Substitutions in a minibinder against CIC11C00000002509

The target is CIC11C00000002509, a protein from the yeast [Candida] intermedia, possibly represented here by a single domain. Its site combines a helical stretch near the C-terminus with nearby strands and loops.

Target sequence: MDAASVRVNSTTLREFAGRIVRVVGKVESFDGASELARLNAGGPVDVLVPPGSHLEEGKIYEIIGKASVSDFKINAYSMLEVSDNTNLDVANKLATYVQKVPELFYST

Starting minibinder, 94 residues: NEKEKEEMRLAYTLGLELIYLYYGLRIKNAKSKKEKAKIKKDMKKELNREKKFFKKEMKKAEKGEEIDEAFKYFTAKQTSLALKLEDMFDKDFD

Co-folded model of the target and the binder:
Amino acid sequence: MDAASVRVNSTTLREFAGRIVRVVGKVESFDGASELARLNAGGPVDVLVPPGSHLEEGKIYEIIGKASVSDFKINAYSMLEVSDNTNLDVANKLATYVQKVPELFYST
Amino acid sequence: NEKEKEEMRLAYTLGLELIYLYYGLRIKNAKSKKEKAKIKKDMKKELNREKKFFKKEMKKAEKGEEIDEAFKYFTAKQTSLALKLEDMFDKDFD
């Protein structure tokens, strides 16, 4: 498994501040002026997108980025729009459950 | 058709992670070294099957062939594994 990125959701994100994280969530709002998106990934997750980018409200994205140690926002560098049929419930549960068997997903 | 290829890659990755989690929990709950070894062997077989299927379908996508059946396969896999995991976690709390 790719030890360079950690699958997270709203409830596990804080544990991985400073790391490269991966989250799947549905966009609830996007403010182009601040380049800040709020996603729902088992709760709220804030994502800062690269300048000139935008995320569409109501769409589902997989976001890869660095979780800020100061405010836990994800500084995104990869944003992939995925199908509305994407199983968000499965993705959110997976992010929670991987913490029960970290030895299969992470190495030091 | 780059969007479809990336969506398939996500679907495949979710499936792999669910396989790791399902078999990882079974390994963790196993009562003997022999049982653990069998579960690890089964997990390796499942991962290899999944990788072979993904590579085949990705090659089809690169040729412009339809991959709708791949999405059905991955979605069914995700659903099946998620149900098994929910059952395991419910039993652990009872």
């Amino acid at each position: 498994m790719d030890a360079a990125s950690v699958r997270v959701n709203s409830t596990t994100l804080r544990e991985f501040a400073g790391r490269i994280v991966r989250v799947v969530g549905k966009v609830e709002s996007f403010d182009g002026a601040s380049e800040l998106a709020r996603l729902n990934a088992g709760g709220p997750v804030d994502v800062l997108v690269p300048p000139g980018s935008h995320l569409e409200e109501g769409k589902i994205y997989e976001i890869i980025g660095k979780a800020s140690v100061s405010d836990f926002k994800i500084n995104a560098y990869s944003m992939l729009e995925v199908s509305d049929n994407t199983n968000l419930d499965v993705a959110n549960k997976l992010a929670t459950y991987v913490q029960k068997v970290p030895e299969l997903f992470y190495s030091t | 058709n780059e969007k479809e290829k990336e969506e398939m890659r996500l679907a495949y990755t979710l499936g792999l992670e669910l396989i790791y989690l399902y078999y990882g929990l079974r390994i963790k709950n196993a009562k003997s070294k022999k049982e653990k070894a069998k579960i690890k062997k089964d997990m390796k077989k499942e991962l290899n099957r999944e990788k072979k299927f993904f590579k085949k379908e990705m090659k089809k996508a690169e040729k412009g062939e339809e991959i709708d059946e791949a999405f059905k396969y991955f979605t069914a896999k995700q659903t099946s594994l998620a149900l098994k995991l929910e059952d395991m976690f419910d039993k652990d709390f009872d």

All structures and outcomes below are computed predictions, and none has been confirmed by experiment. Each candidate is made from the parent sequence, meaning the best design so far, and compared with it. Residues belong to the binder unless marked as the target's.

Q: Leu21, in helix 1, rests against target Tyr97 and Phe105. What does p.Leu21Lys do to predicted affinity?

A: Lowers it, so the parent sequence stays. The variant cannot be placed reliably on the target. A charged side chain is probably a poor replacement for leucine against these aromatic rings.

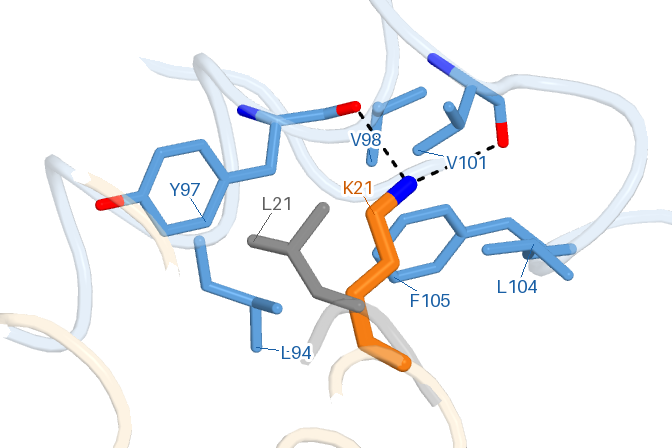
The p.Leu21Lys site, with the old side chain gray, the new one orange, and target residues including Tyr97 and Phe105 blue. Throughout, dashed lines are the polar contacts of just the one model drawn; the discussion ignores those that don't recur across predictions.

Q: The substitution p.Leu21Glu puts an acid in place of the same leucine. Is predicted binding weaker or stronger?

A: Weaker, and Leu21 stays. Again the binding geometry is uncertain. Since both charges fare worse, the likely problem is the loss of hydrophobic packing.

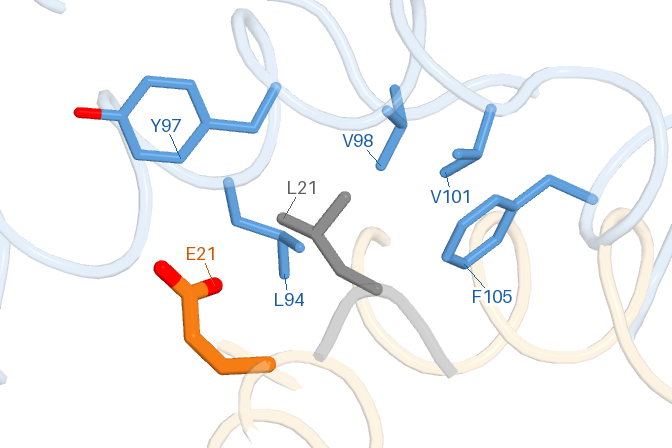
The p.Leu21Glu variant laid onto the earlier design's pose, near target Tyr97, Val101 and Phe105.

Q: Leu10, in helix 1, touches target Glu62 and Val82, while Leu21 meets target Tyr97 and Phe105. How does predicted affinity change with p.Leu10Met and p.Leu21Lys?

A: It falls, and neither is kept. No dependable complex emerges. Lys21 is unfavorable by itself and could account for the result, so little can be said about methionine.

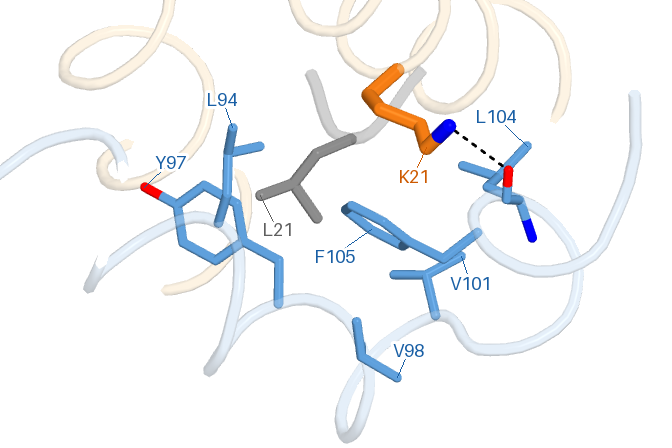
Close-up of p.Leu21Lys with target Tyr97, Val98, Leu104 and Phe105.

Q: Glu7, in helix 1, lies against target Val82 and Ser83. Does the p.Glu7Leu variant lose predicted affinity?

A: No, it is roughly preserved, and the parent sequence stands. The candidate's placement is too uncertain for contacts to explain why.

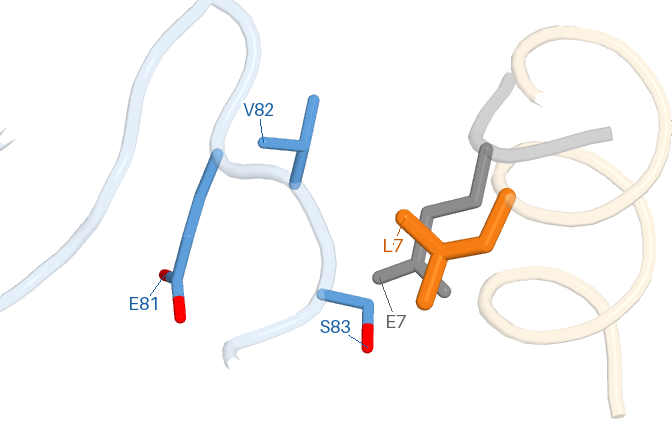
Close-up of p.Glu7Leu with target Glu81, Val82 and Ser83.

Q: Thr75, in helix 3, has no consistent contact with the target. Is p.Thr75Arg harmful or helpful to predicted binding?

A: Helpful, apparently, and it enters the parent sequence. Arg75 hydrogen-bonds to the backbone of target Asp84 and leans on target Asn87, suggesting that a longer polar side chain reaches a loop that threonine misses. Elsewhere, Glu7 gains a hydrogen bond to target Ser83, Leu10 meets target Thr86, and Leu18 meets target Leu94.

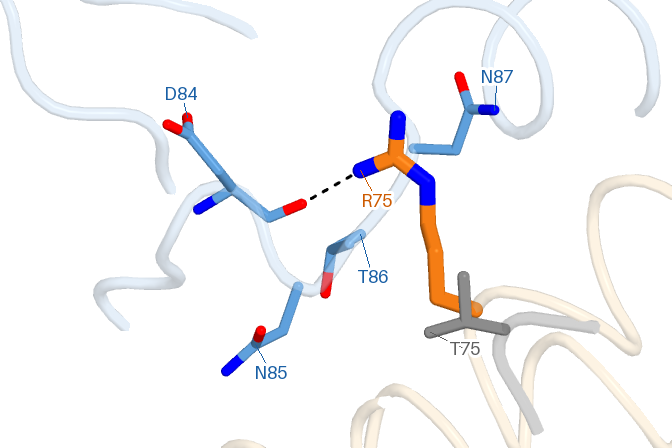
Close-up of p.Thr75Arg with target Asp84, Asn85, Thr86 and Asn87.

Q: Tyr20, in helix 1, touches target Met1 and Phe105, Leu21 touches target Tyr97 and Phe105, and Arg75 holds target Asp84 and Asn87. Do p.Tyr20Arg, p.Leu21Glu and p.Arg75Leu together help or harm modelled binding?

A: They harm it greatly and are discarded. No trustworthy arrangement is found. Plausibly, charging two hydrophobic positions compounds the loss of a hydrogen-bonding side chain, although their shares cannot be separated.

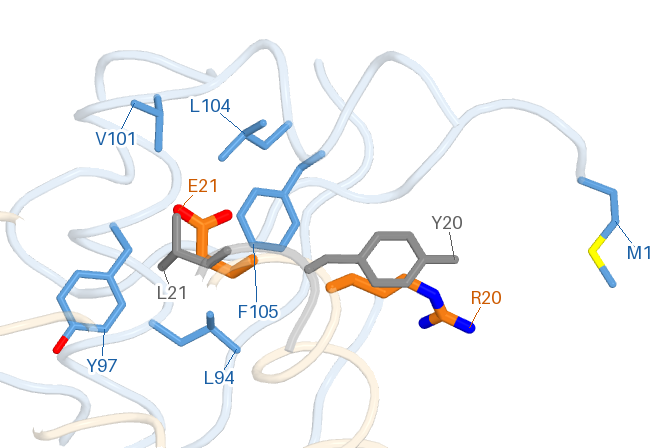
Close-up of p.Leu21Glu and p.Tyr20Arg with target Met1, Tyr97 and Phe105.

Q: Glu7 touches target Val82 and hydrogen-bonds to target Ser83, while Leu18, further along helix 1, sits on target Val90 and Leu94. What do p.Glu7Lys and p.Leu18Phe do to predicted affinity?

A: They raise it, and both are carried forward. Lys7 trades the hydrogen bonding for a salt bridge with target Glu81, and Phe18 covers the same hydrophobic residues with a larger side chain. Either could supply the gain. Phe71 and Arg75 also settle against target Ser83 and Asn85, respectively, while Leu10 leaves target Thr86, Leu14 leaves target Ala91, and Tyr20 leaves target Met1.

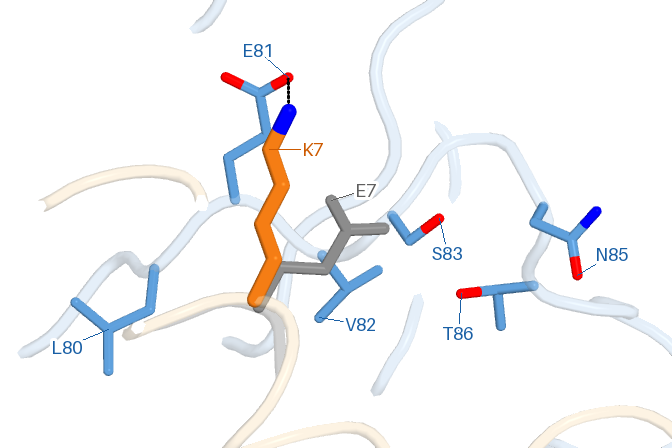
Close-up of p.Glu7Lys with target Glu81, Val82 and Ser83.

Q: Leu14, in helix 1, only grazes target Arg7 and Leu94. Arg75 now hydrogen-bonds to the backbone of target Asn85 and touches target Asn87. Is predicted binding weaker or stronger with p.Leu14Tyr and p.Arg75Ser?

A: Neither, so the parent sequence stays. Tyr14 lies against target Arg7 and Val24 and hydrogen-bonds to target Glu62. Ser75 keeps the backbone bond but loses target Asn87. A gain and a loss may cancel, or both substitutions may be neutral.

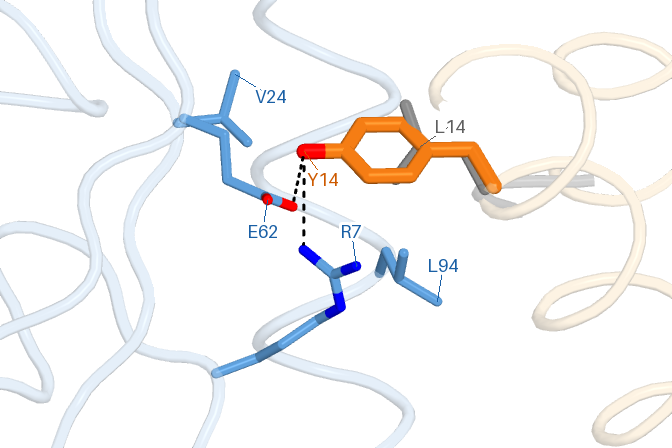
Close-up of p.Leu14Tyr with target Arg7, Val24, Glu62 and Leu94.

Q: Along helix 1, Lys7 pairs with target Glu81, Leu10 rests on target Leu80 and Val82, and Glu17 pairs with target Arg7 while touching target Leu94. How does predicted affinity change with p.Lys7Tyr, p.Leu10Lys and p.Glu17Phe?

A: It falls sharply, and the candidate is dropped. Its contacts cannot be read with confidence. Removing the charged partners of target Glu81 and Arg7 is a likely cause, though Lys10 may contribute.

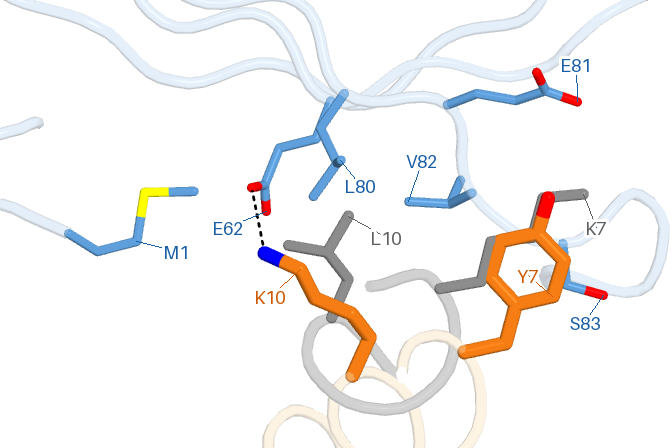
Close-up of p.Leu10Lys and p.Lys7Tyr with target Glu62, Leu80, Glu81 and Val82.

Q: Phe89, in helix 3, lies against target Tyr97 and Lys100. Does the p.Phe89Asp variant lose predicted affinity?

A: No, it is about the same, and the parent sequence keeps Phe89. Asp89 makes no lasting target contact, and Arg75 slips away from target Asn87. The ring's packing therefore seems to contribute little.

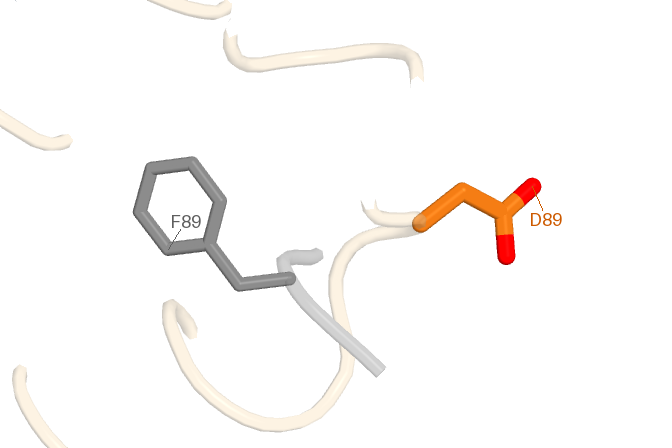
Close-up of p.Phe89Asp, with the old binder laid onto the new pose and no target residue near enough to draw.

Q: Leu10 sits against target Leu80 and Val82. Is p.Leu10His harmful or helpful to predicted binding?

A: Helpful, apparently, and His10 joins the parent sequence. It retains both neighbors and adds packing and a hydrogen bond with target Glu62. Histidine probably suits this mixed surface because its ring offers both a flat face and a hydrogen-bond donor.

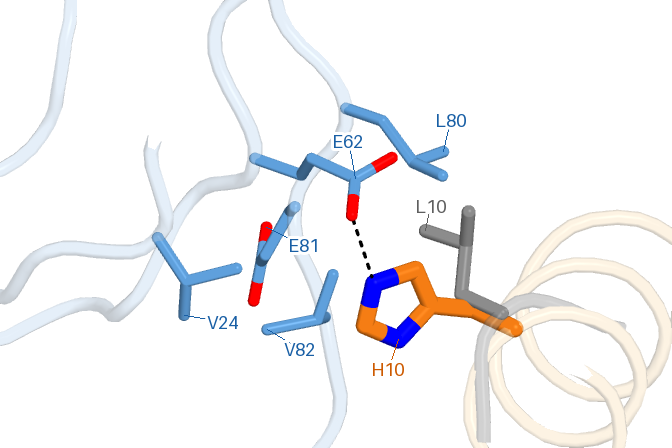
Close-up of p.Leu10His with target Glu62, Leu80 and Val82.

Q: Glu6, in helix 1, touches target Leu80, Leu14 now rests on target Leu94, and the terminal loop residue Asp94 has no regular target partner. Do p.Glu6Lys, p.Leu14Met and p.Asp94Asn help or harm modelled binding?

A: They help, and all three are kept. Lys6 still touches target Leu80, Met14 reaches target Ala91 as well as Leu94, and Asn94 remains unengaged. Flexible methionine may fit the target helix better, or shedding negative charge may suit the site's acidic residues. No single substitution can be credited.

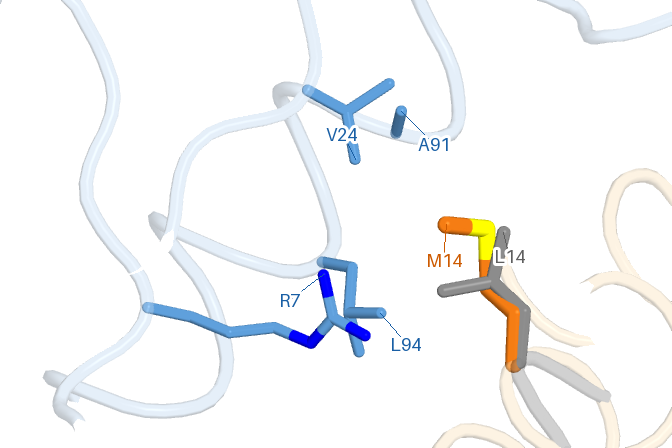
Close-up of p.Leu14Met with target Arg7, Val24, Ala91 and Leu94.

Q: Leu21 now nestles among target Tyr97, Val98 and Phe105. What does p.Leu21Gln do to predicted affinity?

A: Lowers it, so leucine remains. Gln21 keeps the aromatic neighbors but loses target Val98, while Phe18 picks up target Tyr97. Glutamine is uncharged, which suggests that this patch disfavors polar side chains generally.

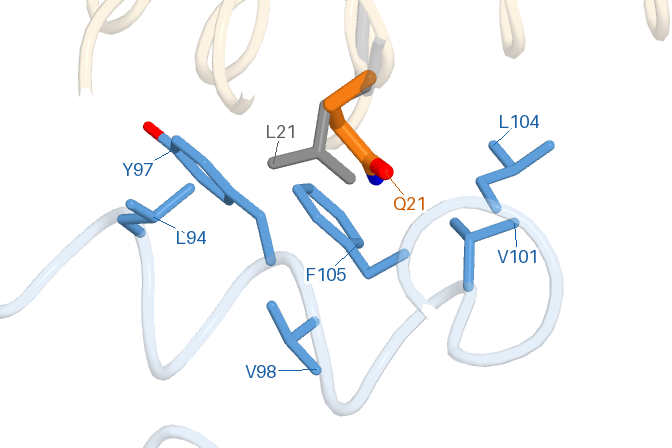
Close-up of p.Leu21Gln with target Tyr97, Val98 and Phe105.

Q: In helix 1, Glu17 forms a salt bridge with target Arg7, as Lys28 does with target Glu103. Phe71, in helix 3, touches target Ser83 and Asn85. Is predicted binding weaker or stronger with p.Glu17Lys, p.Lys28Arg and p.Phe71Gln?

A: Weaker, and none is kept. Lys17 still touches target Leu94 and Phe105 but loses the salt bridge, whereas Arg28 preserves its own. Gln71 disengages, and Arg75 trades its backbone bond to target Asn85 and its contact with target Asn87 for a hydrogen bond to target Ser83. Charge reversal near target Arg7 and the disturbed loop contacts are both plausible causes.

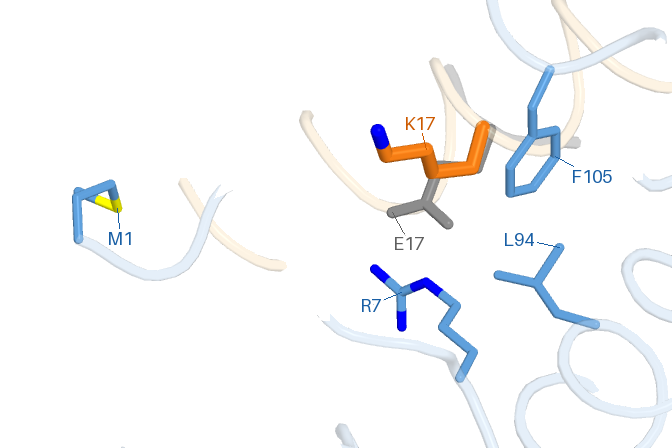
Close-up of p.Glu17Lys with target Met1, Arg7, Leu94 and Phe105.

Q: Asn29, in helix 1, has no stable target contact, while Arg75 bonds to the backbone of target Asn85 and touches target Asn87. How does predicted affinity change with p.Asn29Leu and p.Arg75Glu?

A: It holds steady, and the parent sequence is unchanged. Leu29 stays unengaged, Glu75 hydrogen-bonds to target Asn87, and Glu17 loses its packing against target Arg7. Hydrogen bonding to the loop may matter more at position 75 than positive charge.

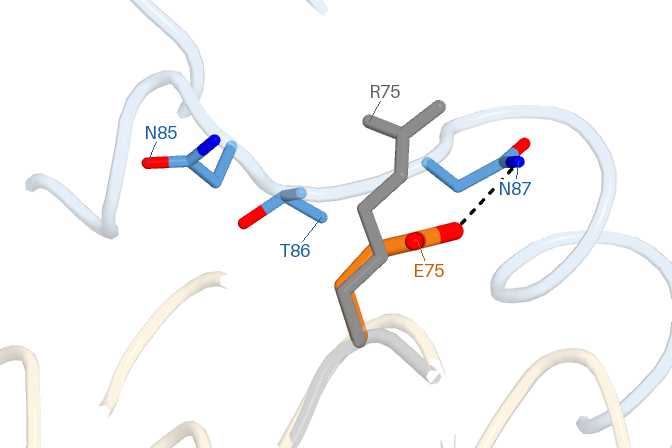
Close-up of p.Arg75Glu with target Asn85, Thr86 and Asn87.

Q: Lys28 pairs with target Glu103, and Arg75 engages target Asn85 and Asn87. Does the variant with p.Lys28Leu and p.Arg75Glu lose predicted affinity?

A: No, it is roughly preserved, though neither substitution is adopted. Leu28 rests against target Leu104, and Glu75 again bonds to target Asn87. Hydrophobic contact may offset the lost salt bridge, or that bridge may be worth little.

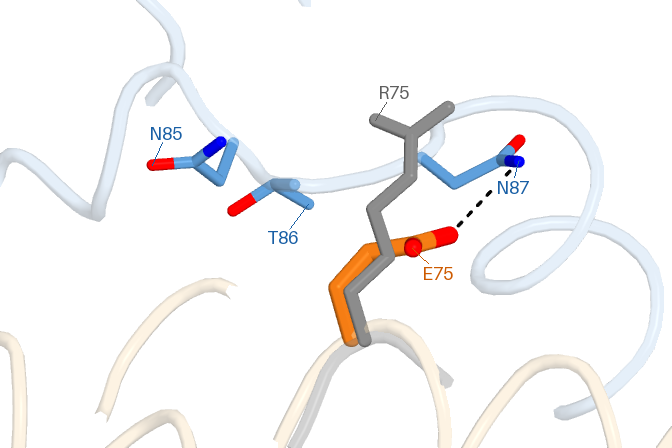
The p.Arg75Glu site beside target Asn85, Thr86 and Asn87.

Q: Phe93, in helix 3, makes no persistent contact with the target. Is p.Phe93Tyr harmful or helpful to predicted binding?

A: Neither, apparently, and Phe93 stays. Tyr93 just brushes target Lys100, probably too lightly to matter.

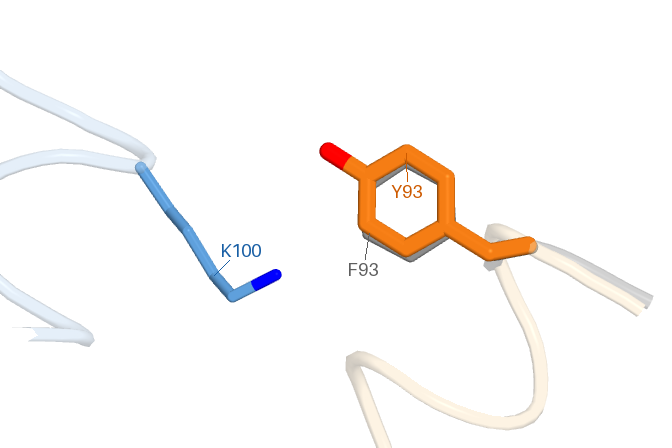
Close-up of p.Phe93Tyr with target Lys100.

Q: Lys28 pairs with target Glu103, the loop residue Ile67 lacks a regular target partner, and Gln78, in helix 3, grazes target Val90. Do p.Lys28Leu, p.Ile67Thr and p.Gln78Lys help or harm modelled binding?

A: Neither, really, so the parent sequence stands. Leu28 again meets target Leu104, Thr67 remains unengaged, and Lys78 only skims target Val90. Target Tyr97 gains contact with Phe18 and a hydrogen bond from Glu86, but these additions bring no evident net benefit.

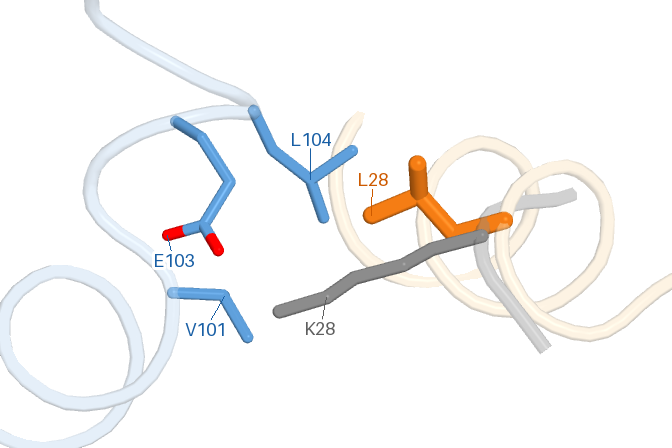
Close-up of p.Lys28Leu with target Val101, Glu103 and Leu104.

The best design overall carries p.Glu6Lys, p.Glu7Lys, p.Leu10His, p.Leu14Met, p.Leu18Phe, p.Thr75Arg and p.Asp94Asn. Its predicted binding is far better than that of the starting design, and its interface is modelled with confidence.

Final sequence: NEKEKKKMRHAYTMGLEFIYLYYGLRIKNAKSKKEKAKIKKDMKKELNREKKFFKKEMKKAEKGEEIDEAFKYFRAKQTSLALKLEDMFDKDFN

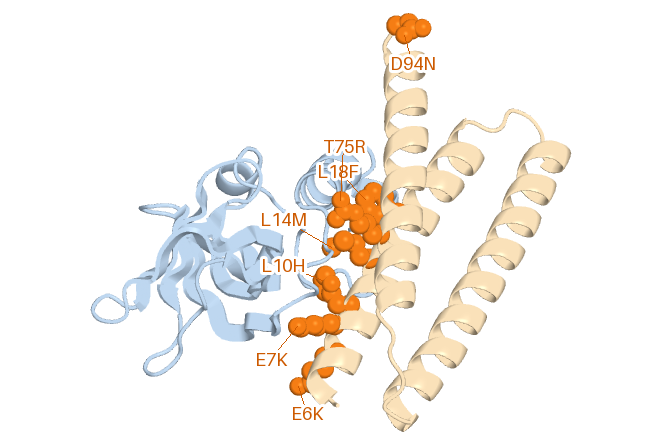
The whole final complex, with the target pale blue, the binder pale orange, and side chains that differ from the start as orange spheres.

The predictions favor a binder whose helix 1 lays hydrophobic side chains along the target's helical stretch. The clearest case is Leu21, against target Tyr97, Val98 and Phe105. Met14 and Phe18 extend that surface over target Val90, Ala91 and Leu94, although neither is tested alone.

Around this core, they favor matched polar groups: histidine at position 10 for target Glu62, and a side chain at position 75 that hydrogen-bonds to the target loop from Asp84 to Asn87. Arginine improves on threonine there, while serine and glutamate appear comparable to arginine in combined substitutions. Lys7 facing target Glu81 and Glu17 facing target Arg7 also look favorable, on evidence from grouped changes only. Positions 28, 89 and 93 seem more tolerant.

The predictions argue against charged or polar residues at position 21 and, less certainly, against breaking the salt bridges at positions 7 and 17 or stripping helix 3 of its contacts with the target loop.